The target is a four-helix bundle protein from Bacteroidota.

Target sequence: MTKEELISRFRDFAIANAELIASLPFNIINKNYSNQLIRCSSSSSANYRAACRAKSTADFINKLKIVEEELDETLHFLDLLKHFNNDLSREIAELEKEGNELLSIIVSAINTIRNKIKT

Starting antibody Fv, with each chain numbered sequentially: VH: EVQLVESGGALVQPGRSLRLSCAASGFTFSNYDMHWVRQAPGKGLEWVSGISSNSYQKGYADSVKGRFTISRDNAKNSLYLQVNSLRAEDTALYYCVKSLDDDDDELLSADSLDYWGQGTLVTVSS VL: DIVMTQFPLSLPVTPGEPASISCRSSQSLLFFENNYVLDWYLQKPGQSPQLLIYLASNRASGVPDRFSGSGSGTDFTLKISRVEAEDVGVYYCMQSLDPLTFGQGTRLEIK

Co-folded model of the target and the binder:
Amino acid sequence: MTKEELISRFRDFAIANAELIASLPFNIINKNYSNQLIRCSSSSSANYRAACRAKSTADFINKLKIVEEELDETLHFLDLLKHFNNDLSREIAELEKEGNELLSIIVSAINTIRNKIKT
Amino acid sequence: EVQLVESGGALVQPGRSLRLSCAASGFTFSNYDMHWVRQAPGKGLEWVSGISSNSYQKGYADSVKGRFTISRDNAKNSLYLQVNSLRAEDTALYYCVKSLDDDDDELLSADSLDYWGQGTLVTVSS
Amino acid sequence: DIVMTQFPLSLPVTPGEPASISCRSSQSLLFFENNYVLDWYLQKPGQSPQLLIYLASNRASGVPDRFSGSGSGTDFTLKISRVEAEDVGVYYCMQSLDPLTFGQGTRLEIK
Repeated sequence: MTKEELISRFRDFAIANAELIASLPFNIINKNYSNQLIRCSSSSSANYRAACRAKSTADFINKLKIVEEELDETLHFLDLLKHFNNDLSREIAELEKEGNELLSIIVSAINTIRNKIKT
Repeated sequence: EVQLVESGGALVQPGRSLRLSCAASGFTFSNYDMHWVRQAPGKGLEWVSGISSNSYQKGYADSVKGRFTISRDNAKNSLYLQVNSLRAEDTALYYCVKSLDDDDDELLSADSLDYWGQGTLVTVSS
Repeated sequence: DIVMTQFPLSLPVTPGEPASISCRSSQSLLFFENNYVLDWYLQKPGQSPQLLIYLASNRASGVPDRFSGSGSGTDFTLKISRVEAEDVGVYYCMQSLDPLTFGQGTRLEIK
């Protein structure tokens, strides 16, 4: 997978989370968790773009660690929203699947780079 | 220093439409949820609609669902309410309202109704 | 919808005396821990409403300390320790748990 393809995939993921938010009932629970979800999902996309412009290997790893944290937080708020919006659990599970795939890709990239440095 | 100035209220016949506007200043408009609240003459307060700071969440009272549409333009610091298929019971003073908490707070963000404009009057009469 | 019921609907008071207004919700207003999403508003004659109390017990900026809010679950109270002439108006409670609904109002008058 090229970095341009992954940039596009992160962008589409951020958009899909925003579309989920637009489908939620208007109440205080959904409001508060949605504000966090859109922040961290958008941030994961922005920080991956920044990682692709890293100036050093150390800089690249640091930025990928930020992406990892933002993806993990995104999955957290999706799980909370799933709990309070049971009728949307299938739609939310599809986003969780994509988020987990992106997270796996980022973790694998970090581990690969760290193993090259050791050797 | 916060100012909310509503406009667009008029006297109209049933079934007609209006677009209400609210010009905001004195705060970072894009950080706050905004609401419309109405008050029929001599009556109490009724929440009509709310919109999140990023416009992704919108809510409507049951009495206006399908007829009213809330929107905002953060570049113009403006809140809107498109009011369609107007009925006599929609006659009211319509307030533009700013929420108390900005959406950057991490813990609790409730829609307490901090600042209220002076309102714009919609009268629906045959 | 969460129904908000206020009592009394009319409250004549003598200046300098305390006043108490009650609000009852059709379901608990608990959001998190001990946070109850219940607000109090005052509409003075000829004016727009103003926020007095938010999250059941927090005074809004510029609100005198003679105003206090209390309550939990479904039962909430606004107290004015010593009513002043400027306190005349209609008091509304409001819930913002799901989505937003007001009580019918309590008219406070000087007798």

All structures and binding effects described here are computed, and none has been measured.

## Mutant 1: heavy 103 and 113

Heavy D103->G with heavy L113->E is predicted to bind much worse than the starting design. Heavy D103, in CDR-H3, hydrogen-bonds to target N35 and rests against it, while heavy L113 makes no consistent target contact. The mutant has no reliable binding pose, so new contacts cannot be read. Removing a polar side chain and adding a charge could each unsettle the loop.

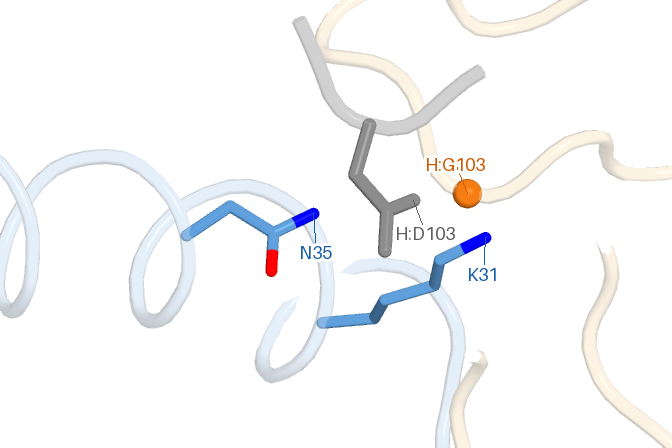
Heavy D103->G near target K31 and N35, with the old side chain gray, the new one orange and target residues blue. Dashes in these pictures mark polar contacts in a single prediction; some don't hold up in repeat predictions, and the text doesn't count them.

## Mutant 2: heavy 110 and light 97

With heavy A110->K and light L97->F, predicted affinity rises, and this becomes the working design. Light 97, in CDR-L3, keeps its backbone hydrogen bond to target I28, and the new ring packs against target I28 and I29. Nearby, light V37 gains contact with target I28 and light F31 with target N32. Heavy 110 only grazes the target before and after. Better coverage of the hydrophobic isoleucines is a plausible explanation, though the changes are not tested separately.

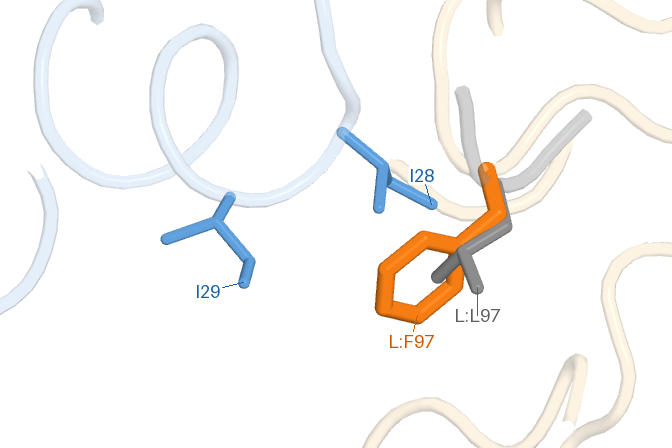
Light L97->F beside target I28 and I29.

## Mutant 3: heavy 56 and light 97

Heavy Y56->F plus light F97->R is predicted to destabilize the complex. Heavy 56, in CDR-H2, sits against target A18 and I38 with or without its hydroxyl. Light R97 keeps the backbone bond and the packing at target I28 but loses I29. A charge may suit this greasy patch poorly, although the heavy change could also contribute.

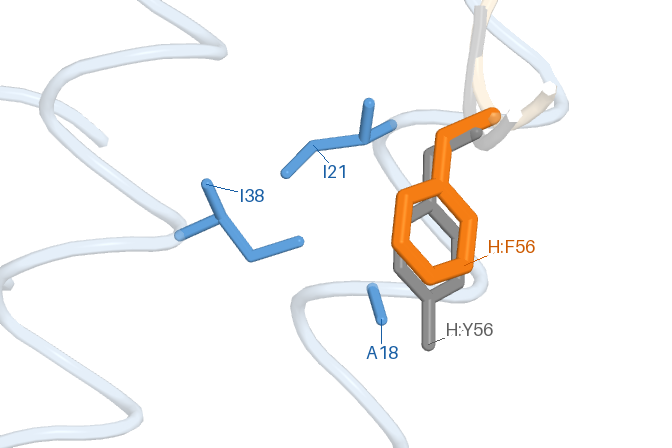
Heavy Y56->F with target A18, I21 and I38.

## Mutant 4: heavy 111 and light 32

Predicted affinity falls sharply with heavy D111->T and light F32->I. Heavy D111, in CDR-H3, forms a salt bridge with target K31, whereas the neutral threonine contacts target I28 instead. Light 32, in CDR-L1, only brushes target Y33 in either form. The lost charge pair is the likelier cause, and a new bridge from heavy D103 to the same lysine does not rescue the mutant.

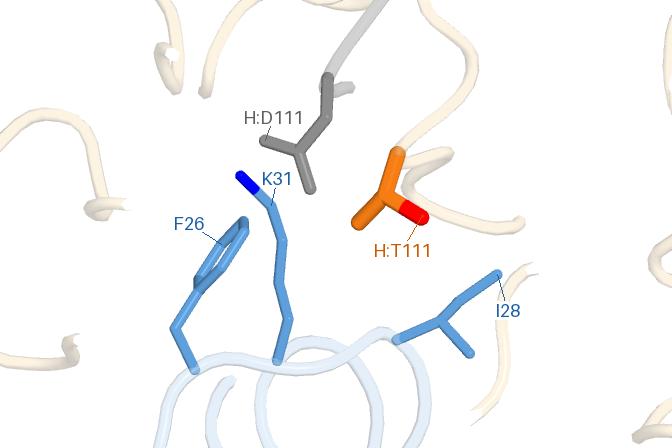
Heavy D111->T among target F26, I28 and K31.

## Mutant 5: heavy 56 and light 31

Combining heavy Y56->F with light F31->M is predicted to bind far worse. Heavy F56 again retains target A18 and I38. In CDR-L1, light F31 covers target I28, I29 and N32, while methionine reaches only the isoleucines. Light V37 also loses target I28, and light L100 loses target F26. Looser light-chain packing may be responsible, but heavy F56 appears in both this mutant and mutant 3, so it remains a suspect.

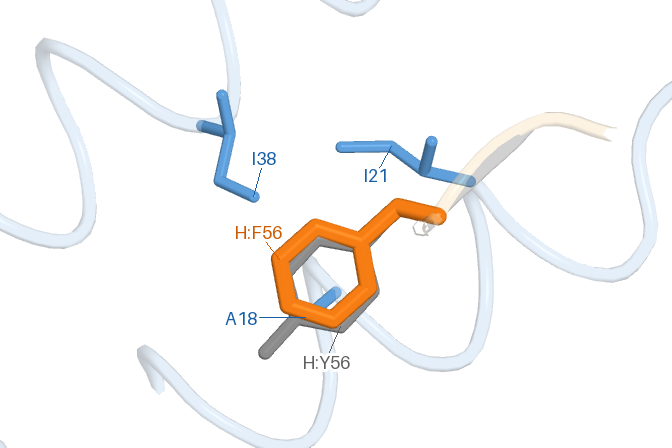
Heavy Y56->F alongside target A18, I21 and I38.

## Mutant 6: heavy 50 and 54

The CDR-H2 changes heavy G50->Y and heavy N54->Y are predicted to destabilize the complex. Both original residues scarcely reach the target. Heavy Y50 now lies against target F26 and K31, and heavy Y54 hydrogen-bonds to target N35 and contacts I38. However, heavy H35 loses target F26, heavy Y56 loses target I38, and heavy Q57 loses target I21. The bulky rings seem to displace established contacts.

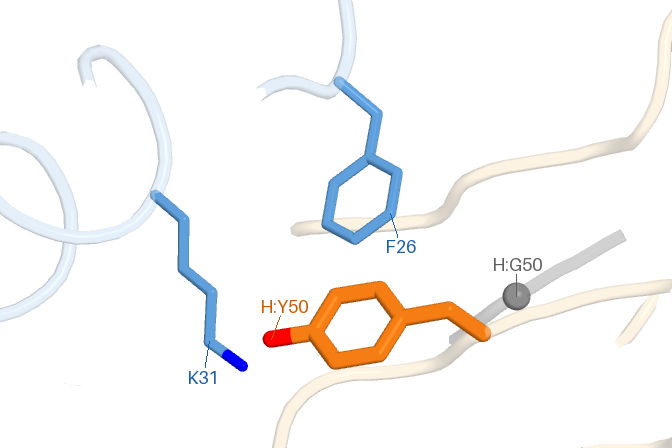
Heavy G50->Y next to target F26 and K31.

## Mutant 7: light 31 and 99

Light F31->I with light P99->E leaves predicted affinity about level, so neither is kept. The smaller light I31 holds target I28 but gives up I29 and N32. In CDR-L3, light 99 trades proline's packing on target F26 for a backbone hydrogen bond to it, plausibly because proline lacks the amide hydrogen that other residues offer. A loss and a gain may be cancelling.

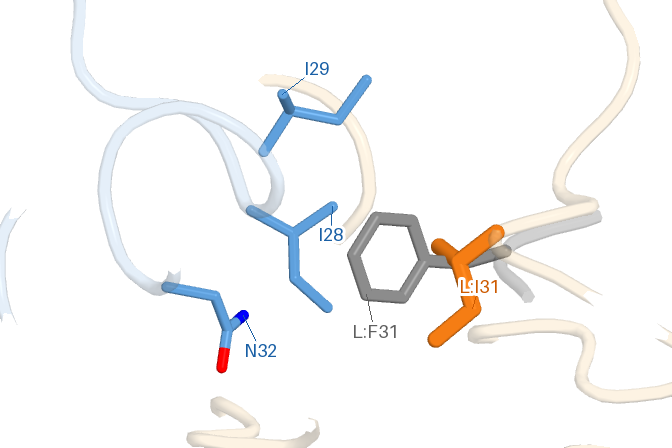
Light F31->I with target I28, I29 and N32.

## Mutant 8: heavy 107 and light 96

The mutant carrying heavy L107->H and light S96->V is predicted to bind worse. Heavy L107, in CDR-H3, leans on target N32, which histidine hardly reaches. Light 96, in CDR-L3, stays at the fringe of target I28. Elsewhere, heavy Q57 loses target K31 and light L100 loses target F26, while heavy D103 gains a salt bridge to that lysine. The cost may come from these scattered shifts.

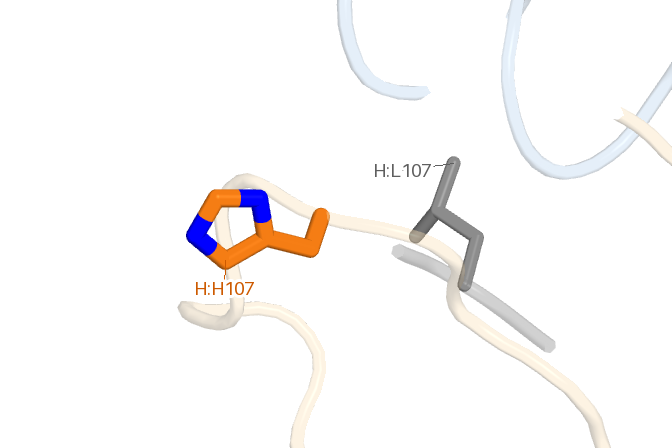
Heavy L107->H, with the old binder laid onto the new pose and no target residue close enough to draw.

## Mutant 9: light 97

On its own, light F97->Y is predicted to stabilize the complex, and it joins the working design. Tyrosine preserves the backbone bond and packing at target I28 but no longer packs against I29, and heavy Q57 loses its contact with target K31. The gain belongs to this change, yet the contacts do not explain it.

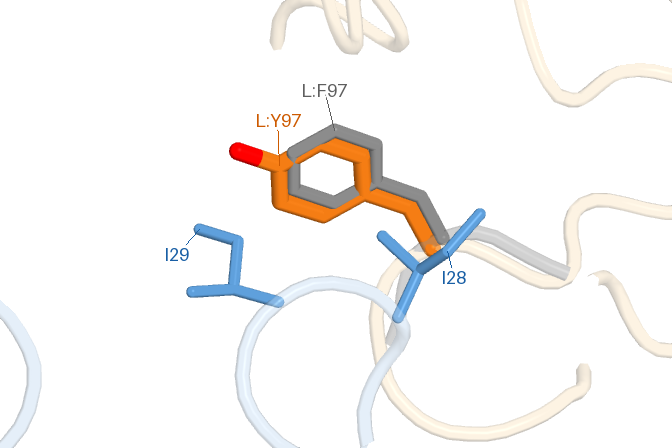
Light F97->Y beside target I28 and I29.

## Mutant 10: heavy 33 and light 97

Heavy D33->S together with light Y97->D brings a large fall in predicted affinity. Heavy D33, in CDR-H1, makes a salt bridge to target K31 that serine cannot replace. Light D97 loses both the backbone bond and the packing at target I28, as might be expected of a short, charged side chain beside a hydrophobic one. Either loss could be costly, and heavy D103 again bridges to target K31 without making up the difference.

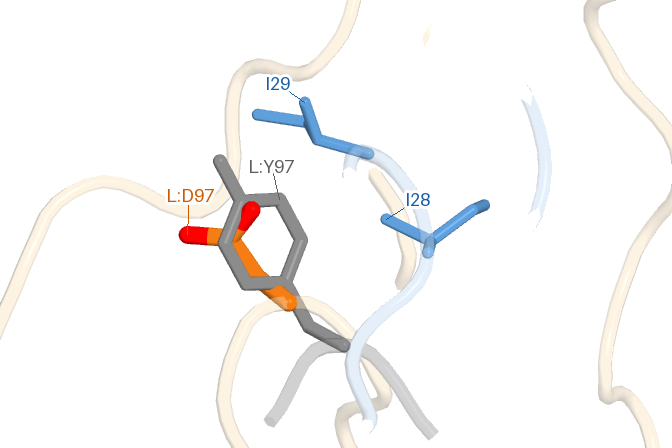
Light Y97->D near target I28 and I29.

## Mutant 11: heavy 56 and light 99

Heavy Y56->L and light P99->G are predicted to bind better, and both enter the working design. Leucine covers target A18 and I38 as tyrosine does, and an aliphatic side chain is a reasonable match for that nonpolar helix surface. Light G99 exchanges proline's packing against target F26 for the backbone hydrogen bond seen in mutant 7. Either change, or both, may supply the gain.

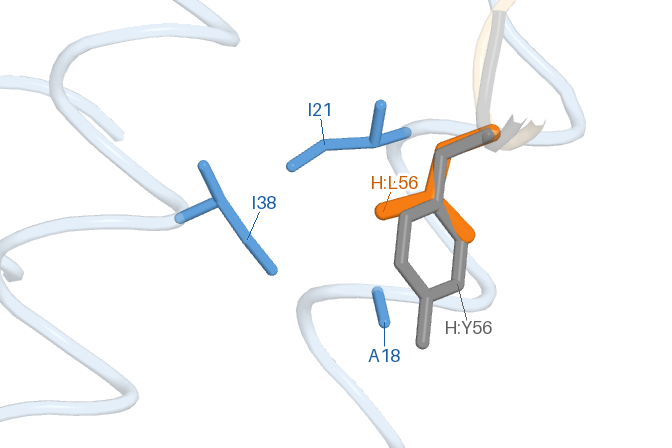
Heavy Y56->L with target A18, I21 and I38.

## Mutant 12: light 99

Light G99->F makes essentially no difference to predicted affinity, and glycine stays. The backbone bond to target F26 persists, and the new ring adds packing against that residue. Since the extra contact brings no clear benefit, the backbone probably matters more here than the side chain.

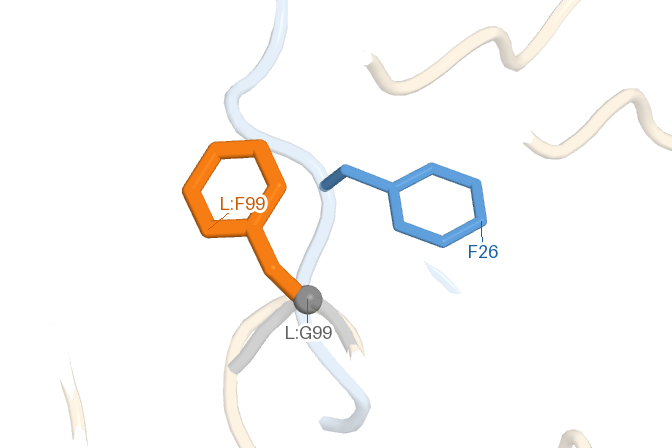
Light G99->F against target F26.

## Mutant 13: light 97

With light Y97->I, the complex is predicted to be about as stable, so tyrosine is retained. Isoleucine makes the same backbone bond and also packs against target I28. An aromatic ring therefore appears unnecessary, although the contacts leave the finer preferences among uncharged residues unexplained.

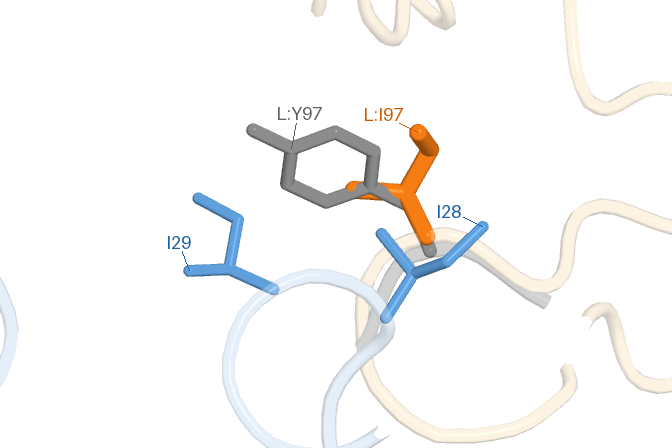
Light Y97->I beside target I28 and I29.

## Mutant 14: heavy 107 and light 99

Predicted affinity holds roughly steady with heavy L107->N and light G99->M, and neither is adopted. Heavy L107 only skims target N32 in the current working design, so little is lost when asparagine makes no lasting contact. Light M99 keeps the backbone bond to target F26, again suggesting tolerance at this position.

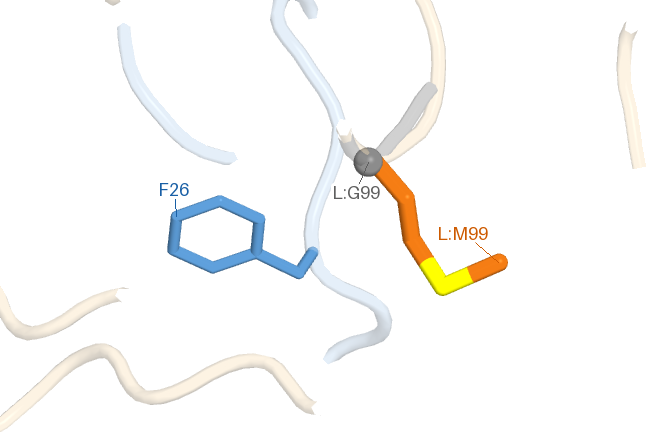
Light G99->M next to target F26.

## Mutant 15: heavy 58

Heavy K58->I is predicted to bind about equally well and is not carried forward. This CDR-H2 position lies at the edge of target F26 with either side chain. Added hydrophobicity seems to offer little where the residue makes so little contact.

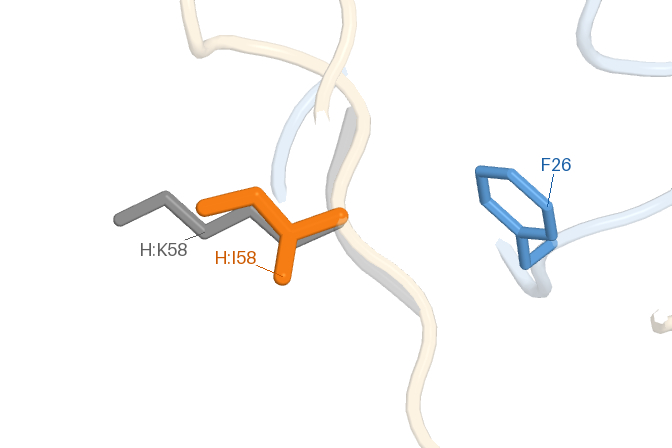
Heavy K58->I near target F26.

## Mutant 16: heavy 56 and 108

Heavy L56->R paired with heavy L108->I is predicted to destabilize the complex strongly. Arginine keeps target A18 but loses I38, and brings a charge to a nonpolar surface. In CDR-H3, heavy L108 packs against target I28, while the differently branched isoleucine only grazes target I28 and N32. Both hydrophobic patches lose coverage, so the blame cannot be assigned to one change.

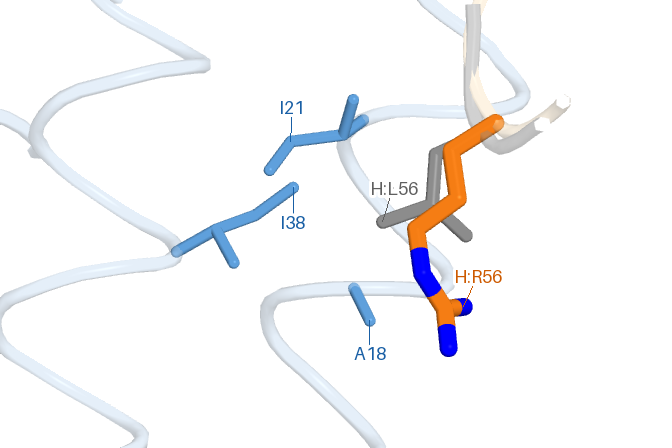
Heavy L56->R with target A18, I21 and I38.

## Mutant 17: heavy 56 and 59

For heavy L56->H with heavy G59->D, predicted affinity falls steeply. Heavy L56 covers target A18 and I38, and heavy G59, also in CDR-H2, lies just within reach of target F26. No dependable pose emerges for the mutant. More polar residues beside these hydrophobic surfaces could be the problem, as could losing glycine's flexibility.

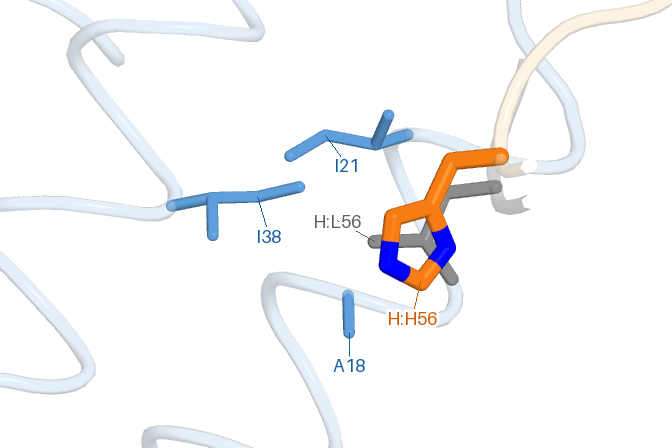
Heavy L56->H alongside target A18, I21 and I38.

## The final design and what the target favors

Mutant 11 is the best design overall, carrying heavy Y56->L, heavy A110->K, light L97->Y and light P99->G. It is predicted to bind far better than the start, with a confidently modelled interface.

Final sequence: VH: EVQLVESGGALVQPGRSLRLSCAASGFTFSNYDMHWVRQAPGKGLEWVSGISSNSLQKGYADSVKGRFTISRDNAKNSLYLQVNSLRAEDTALYYCVKSLDDDDDELLSKDSLDYWGQGTLVTVSS VL: DIVMTQFPLSLPVTPGEPASISCRSSQSLLFFENNYVLDWYLQKPGQSPQLLIYLASNRASGVPDRFSGSGSGTDFTLKISRVEAEDVGVYYCMQSYDGLTFGQGTRLEIK

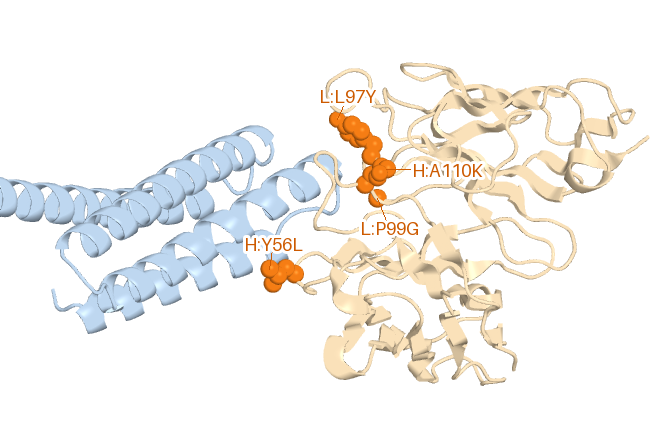
The whole final complex, with the target pale blue, the binder pale orange and side chains that differ from the start as orange spheres.

The predictions favor hydrophobic coverage of target I28 and I29, supplied by light F31, V37 and Y97 and heavy L108. Light 97 does well with tyrosine or isoleucine, both of which keep its backbone bond to target I28. At the adjoining target loop, heavy W47 packs against F26, and light 99 bonds to that residue's backbone with any of the non-proline residues tried. Target A18 and I38 appear to suit a nonpolar side chain such as leucine at heavy 56.

Around target K31, the predictions favor keeping the acidic side chains of heavy D33 and D111, with polar heavy Q57 and S109 hydrogen-bonding to nearby target N35. They argue against charge at light 97, charged or strongly polar residues at heavy 56, and crowding heavy 50 and 54 with large rings. Those cautions and the case for the aspartates come from paired changes, so they are less certain than the single-change results.